# Side-chain changes in a minibinder against a cytochrome c domain-containing protein

The target is a cytochrome c domain-containing protein from Alphaproteobacteria.

Target sequence: MLTLLPFAGARAAAGDVNAGREKARLCAPCHGQNGISSRPGIPSLAGQRDQFLQWQLVFFRSGRRPNPVMVPILAKLSDRDIRDLGAYFASLPPNTQPAATRPDEALRARGQAIVAQHHCANCHTDSFRGERAAASLANQRQDYLVKALTDYRSAARPSVGVAAMTEAASGLSDDDIAAIATYLAMLGPAGR

Starting binder sequence: MSEDNYIEEIGDGLRLKARPDNKAAVEFVRKAKKLGLSKSDIKYLFDTYQEDFPNSEFLTLELK

Computed backbone of the complex, before any changes:
């Protein structure tokens, strides 16, 4: 008698954090040795959501998220490389370093009001650390957040799934984006 | 038999097995195709997103 076992619905294998650490040496010159970026326009990756990271790596590798620096670097990554890198960066402690300059409190408060008005926390969570495919935003570089929201608003950066960032960003003015980015960049613990 | 949605490559297209009321899974695959992602990349993204797609009844769709 032959017994057929049902095939379980589990999909993606978890990435290997240790293999990801080795592969992440490729990323460190720009994103920082600990995944915390000091470079203008280049995001920190430490503590970012694993699923979000894997999706962005696929978008870069495919060329659907255009970037003249990232696309060539990532073009040859295998699916296993992407899983391992996602797991590694997600395992790192998130950026808790304070901003180098004190924010304009009026601008920060305006940003707080805008994110509440637009219900950004419904997808990015109340702490703005994100979940699943919705990015961690808290204490990310302000200049990167401005670029990311601008790129979503123009549809230069694609989005898919339940969190349609292109649509979410489409009504934001430049002043709205600056205020949101200031608020989100300042959410990390001060002086840490 | 899996209760999860799944996607497979078929010829020059994709076959999505999803429930009729699983609009999120169908819209996800349609958006990903509209972006010009390859069949293997769409399967990758779908498999990583699977836990966010509710399951109820299955319907087979072929997407080219």
């Amino acid at each position: 008698m032959l017994t057929l076992l049902p095939f379980a619905g589990a999909r993606a294998a978890a990435g290997d954090v240790n293999a990801g650490r080795e592969k992440a040496r490729l990323c460190a010159p720009c994103h920082g040795q600990n995944g915390i970026s000091s470079r203008p326009g280049i995001p920190s990756l430490a503590g970012q959501r694993d699923q979000f990271l894997q999706w962005q790596l696929v978008f870069f590798r495919s060329g659907r998220r255009p970037n003249p620096v990232m696309v060539p670097i990532l073009a040859k990554l295998s699916d296993r490389d992407i899983r391992d890198l996602g797991a590694y960066f997600a395992s790192l402690p998130p950026n808790t370093q304070p901003a180098a300059t004190r924010p304009d409190e009026a601008l920060r408060a305006r940003g707080q009001a805008i994110v509440a008005q637009h219900h950004c926390a419904n997808c990015h969570t109340d702490s703005f650390r994100g979940e699943r495919a919705a990015a961690s935003l808290a204490n990310q570089r302000q200049d990167y957040l401005v670029k990311a929201l601008t790129d979503y608003r123009s549809a230069a950066r694609p989005s898919v799934g339940v969190a349609a960032m292109t649509e979410a960003a489409s009504g934001l003015s430049d002043d709205d984006i600056a205020a949101i980015a200031t608020y989100l960049a300042m959410l990390g613990p001060a002086g840490r | 038999m899996s209760e999860d949605n799944y996607i497979e490559e078929i010829g020059d297209g994709l076959r999505l097995k999803a429930r009729p009321d699983n609009k999120a899974a169908v819209e996800f695959v349609r958006k990903a195709k509209k972006l010009g992602l390859s069949k293997s990349d769409i399967k990758y993204l779908f498999d990583t997103y699977q836990e966010d797609f509710p399951n109820s009844e299955f319907l087979t769709l072929e997407l080219k």

Every structure described here, and every gain, loss or lack of change in binding, is a computational estimate rather than a measurement.

## Round 1: Leu45→Phe

The Leu45→Phe variant is predicted to be less able to bind the target than the starting design, which serves as the template until a better variant replaces it. Leu45, in the binder's second helix, rests against Trp55, Val58 and Phe59, a hydrophobic patch on a target helix. With phenylalanine, the binder cannot be placed reliably. Both side chains are nonpolar, so the likely difficulty is fitting a larger, rigid ring into the space that leucine occupies. The template keeps Leu45.

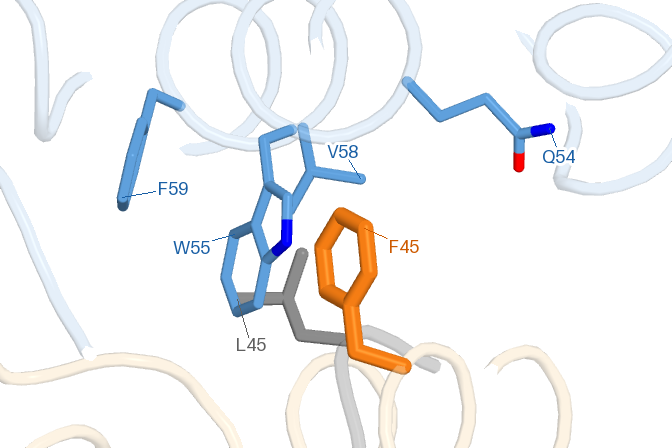
Leu45→Phe is shown with the old side chain in gray, the new one in orange, and target residues Gln54, Trp55, Val58 and Phe59 in blue. Here and below, any dashes link polar atoms that lie close in one sampled model; only those that persist from model to model count as bonds in the text.

## Round 2: Leu35→Ala

Predicted binding after Leu35→Ala is weaker. Leu35 extends from the binder's first helix to Pro158 and Val160 in a target loop, whereas the alanine variant has no dependable bound arrangement. A methyl group is probably too short to cover these nonpolar residues and shield them from water, and the change is dropped.

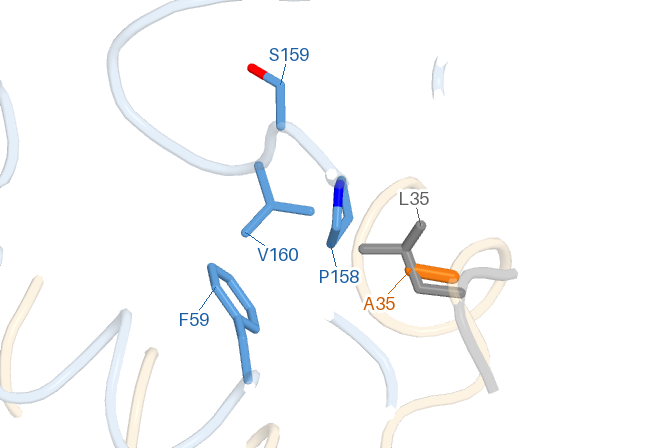
Leu35→Ala appears beside target residues Phe59, Pro158, Ser159 and Val160.

## Round 3: Asp41→Gln

Asp41→Gln greatly weakens modelled binding to the target. In the template, this second-helix aspartate touches target Val58 and forms a salt bridge with target Arg61, although it also lies near the like charge of target Asp79. Neutral glutamine would remove both the attraction and the repulsion, and the variant's position on the target becomes uncertain. The result suggests that the salt bridge is worth more than the nearby negative charge costs. Asp41 stays.

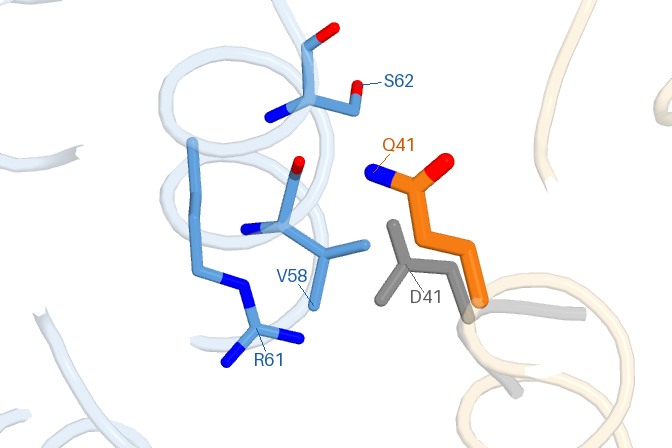
Asp41→Gln is overlaid on the template's pose, with target residues Val58, Arg61 and Ser62.

## Round 4: Thr48→Leu

Thr48→Leu is expected to make the binder bind the target better. Thr48, in the second helix, hydrogen-bonds to target Trp55 and, through its backbone, to target Gln51. Leucine instead lies against target Gln51 and Gln54, while binder Asp52 gains contact with target Val162.

Glutamine has a polar tip, but its methylene groups offer a surface against which a nonpolar side chain can settle. That packing plausibly outweighs the loss of threonine's hydrogen bonding. The variant becomes the template.

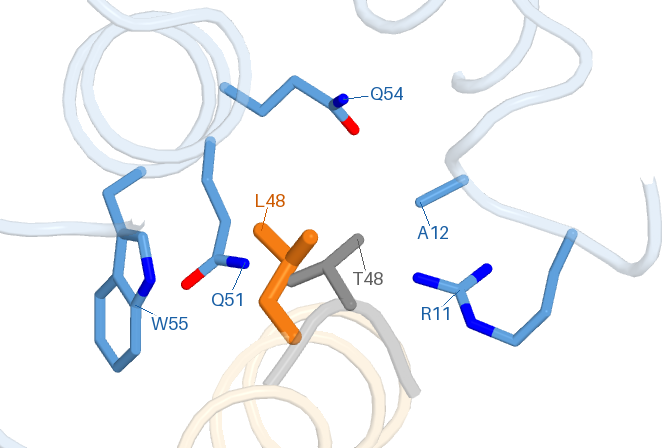
Thr48→Leu is shown among target residues Arg11, Ala12, Gln51, Gln54 and Trp55.

## Round 5: Leu45→Gln

The Leu45→Gln variant is predicted to be about as able to bind the target as the template. Leu45 here contacts target Trp55 and Val58. Glutamine preserves these contacts, reaches target Phe59 and hydrogen-bonds to the backbone of Trp55, although binder Asp52 loses its contact with target Val162. The site thus seems to accept a flexible, neutral side chain near leucine's size, perhaps because the hydrogen bond offsets the cost of burying an amide. With no clear gain, the template keeps leucine.

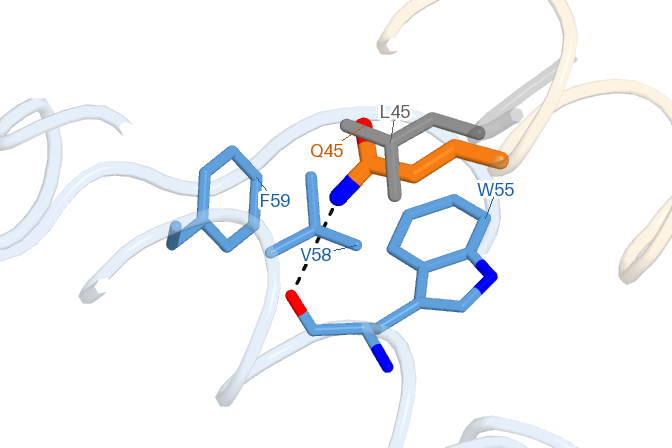
Leu45→Gln is drawn with target residues Trp55, Val58 and Phe59.

## Round 6: Leu45→Trp

Computed binding after Leu45→Trp is much weaker. Leucine fits against target Trp55 and Val58, but tryptophan yields no trustworthy model of the complex. Taken with the tolerated glutamine and the smaller penalty for phenylalanine, this points to a limit on bulk at binder position 45. The template is unchanged.

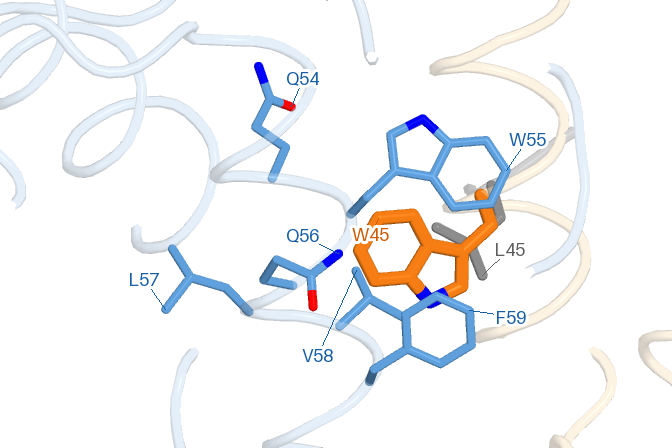
Leu45→Trp is superimposed on the template's pose, beside target residues Gln54 through Phe59.

## Round 7: Tyr44→Gln + Glu51→Leu

Tyr44→Gln + Glu51→Leu sharply weakens predicted binding. Both positions belong to the binder's second helix. Tyr44 hydrogen-bonds to target Gln54 and nestles among target Val58, Asp79, Ile82 and Arg83, while Glu51 forms a salt bridge with target Arg11. The variant gives up both a broad aromatic surface and a charge pair, and it cannot be positioned with confidence. Either loss could be responsible, and neither change is carried forward.

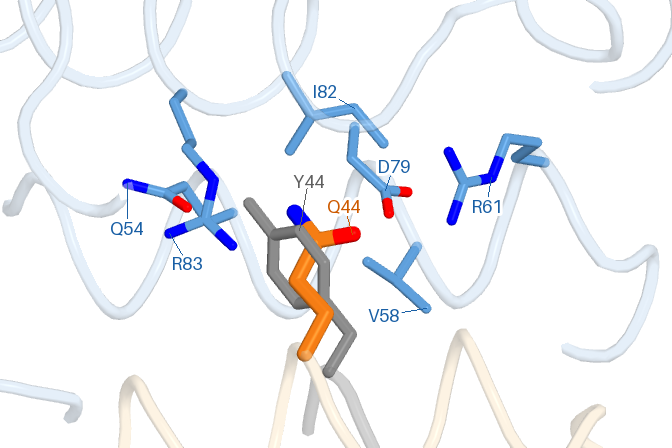
Tyr44→Gln is shown with target residues Gln54, Val58, Arg61, Asp79, Ile82 and Arg83.

## Round 8: Ala32→Leu

Ala32→Leu is predicted to make the design a better binder. Ala32, in the first helix, makes no persistent contact with the target. Leucine reaches both Phe59 on the target helix and Val160 in the target loop, apparently filling a hydrophobic gap that alanine leaves open. The gain comes despite the loss of contact between binder Asp52 and target Val162. The template now carries Leu32 as well as Leu48.

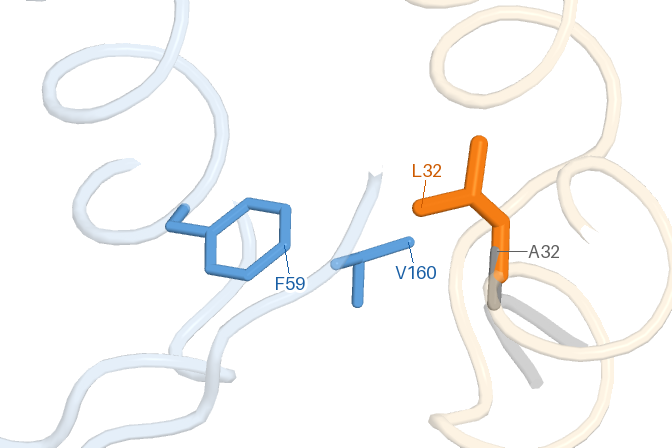
Ala32→Leu appears with target residues Phe59 and Val160.

## Round 9: Phe28→Val + Tyr44→Arg

The Phe28→Val + Tyr44→Arg variant is expected to be less able to bind the target. Phe28, in the binder's first helix, covers target Val160 and Gly161, which the smaller valine only grazes. At binder position 44, arginine keeps the hydrogen bond to target Gln54 and forms a salt bridge with target Asp79. However, it loses tyrosine's packing against target Val58, Ile82 and Arg83, and brings a positive charge close to that arginine.

Binder Leu48 gains contact with target Trp55, but the new interactions seem insufficient to repay the losses. The penalty cannot be divided between the two changes, and both are set aside.

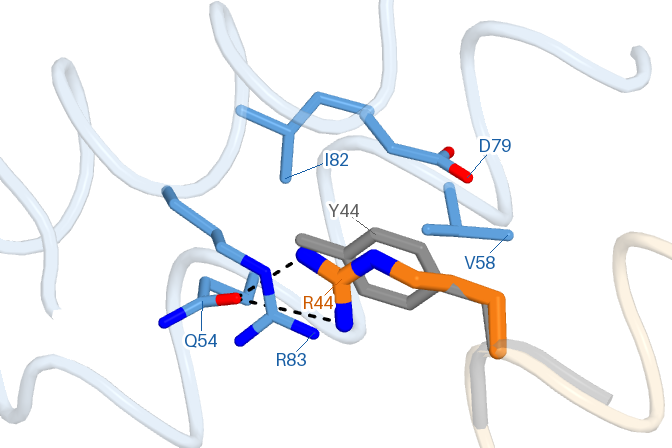
Tyr44→Arg is drawn among target residues Gln54, Val58, Asp79, Ile82 and Arg83.

## Round 10: Tyr49→Phe + Gln50→Arg

Modelled binding after Tyr49→Phe + Gln50→Arg is stronger. In the binder's second helix, Phe49 retains tyrosine's contacts with target Trp55 and Ala133 and adds target Gln51. Gln50 has no lasting partner on the target, whereas Arg50 brushes the target loop at Gly9, Ala10 and Arg11.

Removing the hydroxyl may let the ring sit more comfortably in a partly buried site, and the arginine's light contacts may also contribute. Neither change is tested alone, so the credit belongs to the pair, and both enter the template.

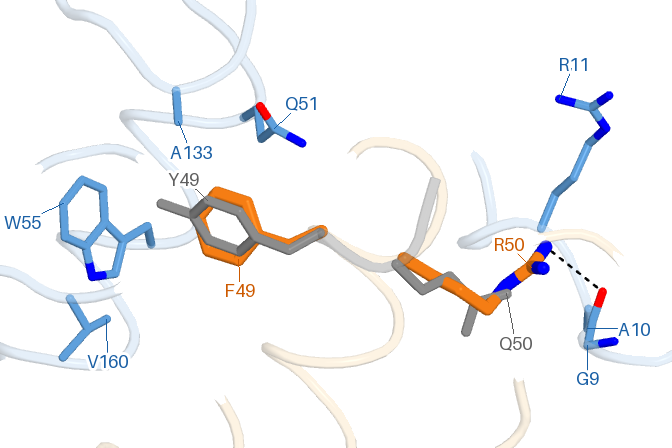
Tyr49→Phe + Gln50→Arg is shown with target residues including Gly9, Ala10, Arg11, Gln51, Trp55 and Ala133.

## Round 11: Asp47→Ala

Asp47→Ala weakens computed binding to the target. Neither residue at this second-helix position touches the target consistently, so direct contacts do not explain the result. Elsewhere, binder Leu32 and Leu45 both lose contact with target Phe59, which hints that the aspartate indirectly influences how the helices sit. The template retains Asp47.

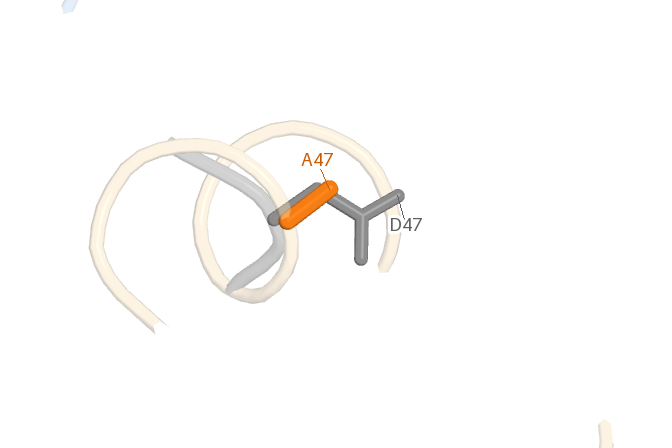
Asp47→Ala is shown with no target residue near enough to be drawn.

## Round 12: Asp52→Tyr

Asp52→Tyr is predicted to make the design bind the target less well. Asp52, in the second helix, hydrogen-bonds to target Gln51 and forms a salt bridge with target Arg132. Tyrosine leans against the same residues but makes neither polar interaction.

The binder also shifts: its Lys31 pairs with target Glu167 and its Phe53 meets target Arg132. Meanwhile, its Leu32 and Leu45 separate from target Phe59, and its Leu48 loses a backbone hydrogen bond to target Gln51. A compact acid appears to suit this polar site better than a large ring, and Asp52 is kept.

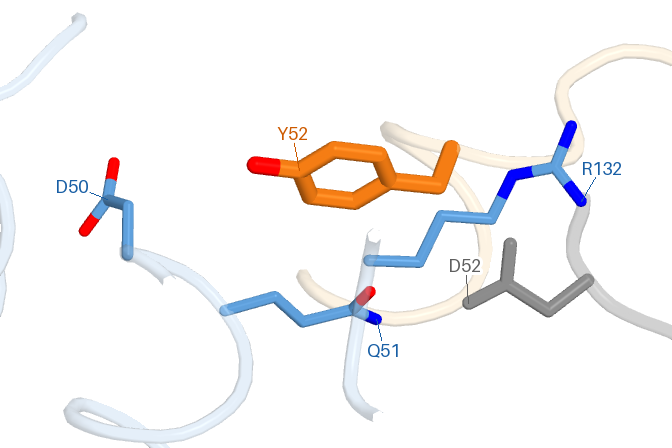
Asp52→Tyr is shown with the template binder laid onto the new pose, near target residues Asp50, Gln51 and Arg132.

## Round 13: Leu45→Asp + Asp47→Gln

The Leu45→Asp + Asp47→Gln variant is computed to be far less able to bind the target. In the template, Leu45 meets target Trp55, Val58 and Phe59, while Asp47 has no steady partner. No reliable complex emerges for the variant. Stripping water from a carboxylate to press it against a hydrophobic patch is probably costly, although round 11 shows that replacing binder Asp47 can carry its own penalty. Neither change is adopted.

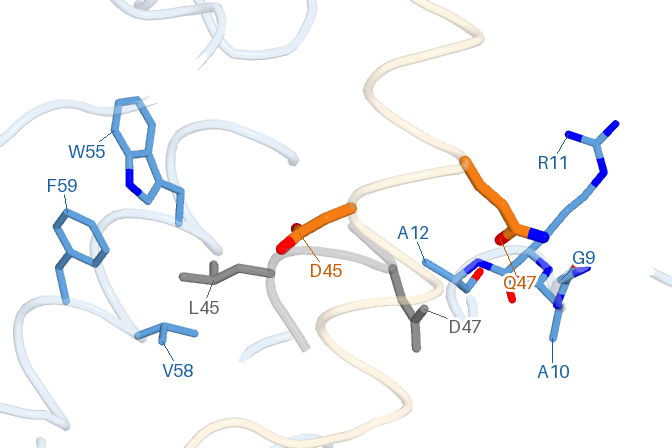
Leu45→Asp + Asp47→Gln is overlaid on the template's pose, with target residues Gly9 through Ala12, Trp55, Val58 and Phe59.

## Round 14: Gly36→Ser

Predicted binding after Gly36→Ser is weaker. Gly36 lies in the loop between the binder's helices, and its backbone hydrogen bond to target Arg64 survives the change. The binder nevertheless moves, breaking the contacts of its Leu32 and Leu45 with target Phe59 and the backbone hydrogen bond from its Leu48 to target Gln51.

New interactions link binder Lys31, Leu35 and Tyr44 to target Glu167, Arg64 and Gln54, respectively, but apparently do not compensate. Glycine allows backbone angles that other residues disfavor, and this loop may need that freedom. Gly36 remains.

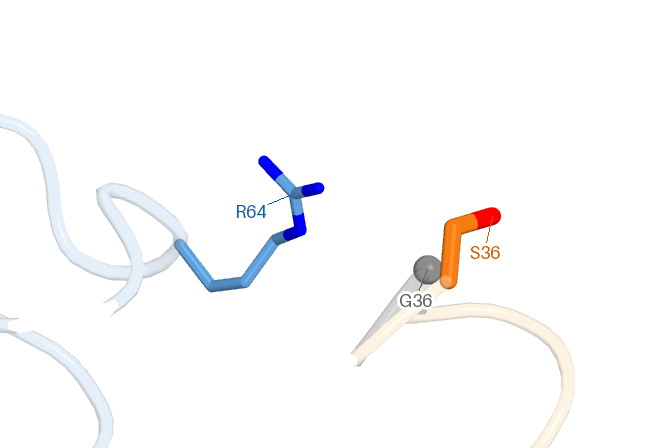
Gly36→Ser appears beside target residue Arg64.

## Round 15: Tyr44→Ile + Asp47→Glu

Tyr44→Ile + Asp47→Glu greatly weakens expected binding. Binder Ile44 still contacts target Val58, Asp79, Ile82 and Arg83 but lacks tyrosine's hydrogen bond to target Gln54. Binder Glu47, longer than the aspartate it replaces, forms a new salt bridge with target Arg83.

The binder settles differently, with its Leu35 engaging target Arg64 and its Ser40 hydrogen-bonding to target Asp79, which is no longer close to binder Asp41. Although these interactions look favorable, binder Leu32 and Leu45 again lose target Phe59. Added polar contacts may be a poor exchange for that hydrophobic fit. Neither change can be blamed alone, and the template stands.

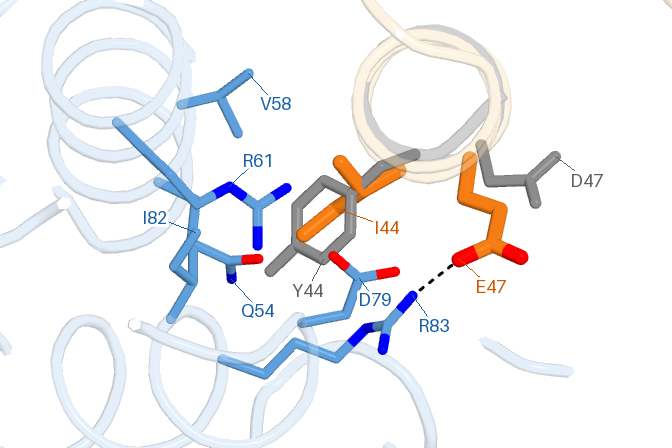
Tyr44→Ile + Asp47→Glu is drawn with target residues Gln54, Val58, Arg61, Asp79, Ile82 and Arg83.

## Round 16: Leu37→Lys + Leu45→His

Leu37→Lys + Leu45→His is predicted to make the design a much poorer binder. Leu37, in the binder's connecting loop, lies along target Arg64, and Leu45 occupies the patch formed by target Trp55, Val58 and Phe59. The variant has no well-defined placement, so any explanation rests on these earlier contacts. Lysine could be repelled by the arginine, while histidine puts a polar ring where other rings have fared poorly. Both changes are discarded.

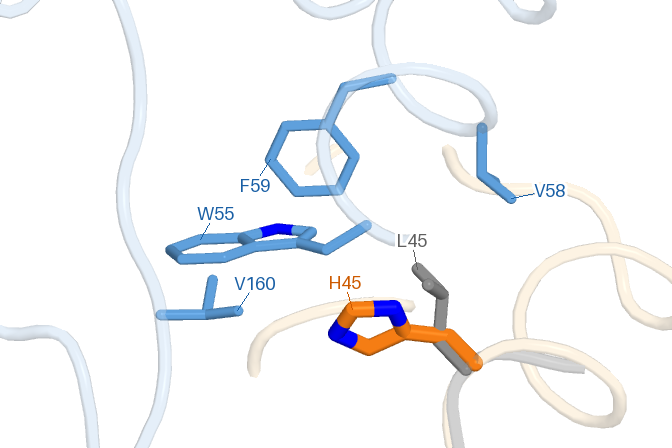
Leu45→His is superimposed on the template's pose, with target residues Trp55, Val58, Phe59 and Val160.

## Round 17: Tyr44→Phe

The Tyr44→Phe variant is expected to bind the target about as well as the template. Phenylalanine preserves the contacts with target Val58, Asp79, Ile82 and Arg83, and rests against target Gln54 in place of hydrogen-bonding to it. The hydroxyl therefore seems dispensable. The ring may matter more, since every variant lacking it falls behind, though each of those carries a second change. The template keeps Tyr44.

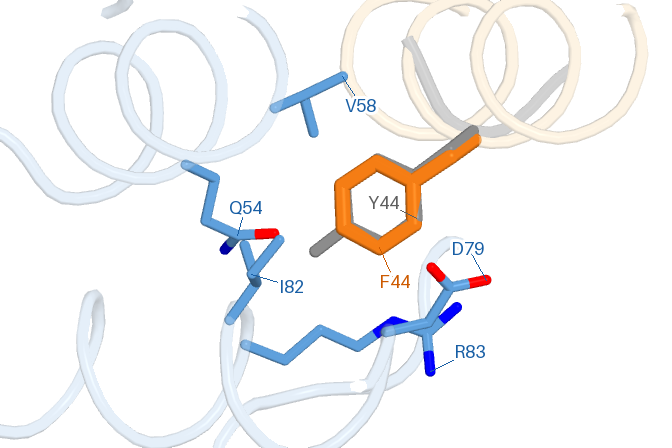
Tyr44→Phe is shown among target residues Gln54, Val58, Asp79, Ile82 and Arg83.

## Round 18: Arg50→Trp

Modelled binding after Arg50→Trp is much weaker. Binder Arg50 only skims target Gly9, Ala10 and Arg11, whereas tryptophan presses against Arg11 and the binder changes position. A rigid indole may be harder to accommodate beside this loop than a flexible side chain, but the contacts do not account for so large a loss. Arg50 is retained.

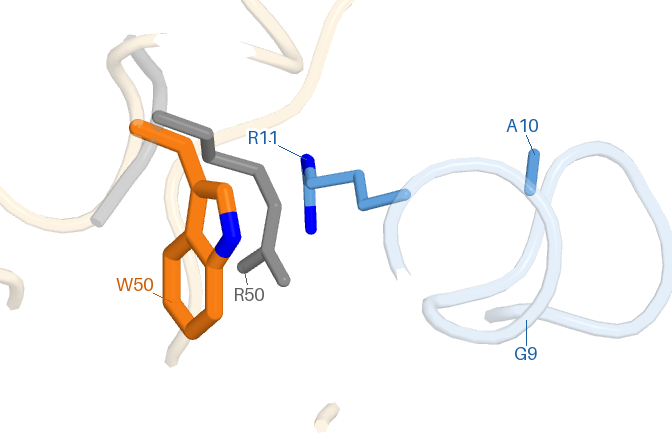
Arg50→Trp appears beside target residues Gly9, Ala10 and Arg11.

## The final design and the target's preferences

The best design overall is the template established in round 10, which carries Ala32→Leu + Thr48→Leu + Tyr49→Phe + Gln50→Arg. It is predicted to bind far better than the starting design, and its interface is modelled with confidence.

Final binder sequence: MSEDNYIEEIGDGLRLKARPDNKAAVEFVRKLKKLGLSKSDIKYLFDLFREDFPNSEFLTLELK

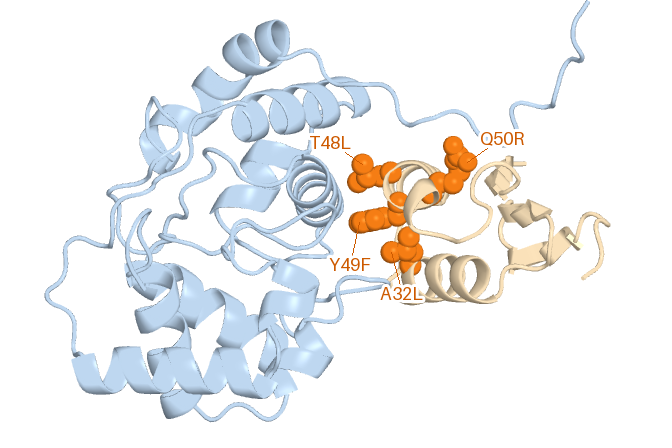
The whole final complex is shown with the target in pale blue, the binder in pale orange, and the side chains that differ from the start as orange spheres.

The predictions favor a binder that covers target Trp55, Val58 and Phe59, along with the neighboring Pro158 and Val160, using well-fitted nonpolar side chains. In the binder's first helix, leucine is preferred to alanine at positions 32 and 35, with Phe28 lying over the target loop. In the second helix, position 45 suits leucine or glutamine, position 48 favors leucine over threonine, and position 44 accepts tyrosine or phenylalanine. Binder Phe49 and Arg50 are favored as a pair.

Around this core, the predictions favor aspartates at binder positions 41 and 52, facing target Arg61 and Arg132. Binder Glu51 pairs with target Arg11 and binder Leu37 lies against target Arg64, although neither contribution is isolated. Binder Gly36 and Asp47 also appear worth preserving, probably for their indirect effect on the fit.

The changes to avoid in the binder are rings, and probably negative charge, at position 45, bulky aromatics at positions 50 and 52, and loss of the acids that face target arginines. Every variant in which binder Leu32 and Leu45 are seen to leave target Phe59 is predicted to bind less well, even when it gains salt bridges or hydrogen bonds elsewhere.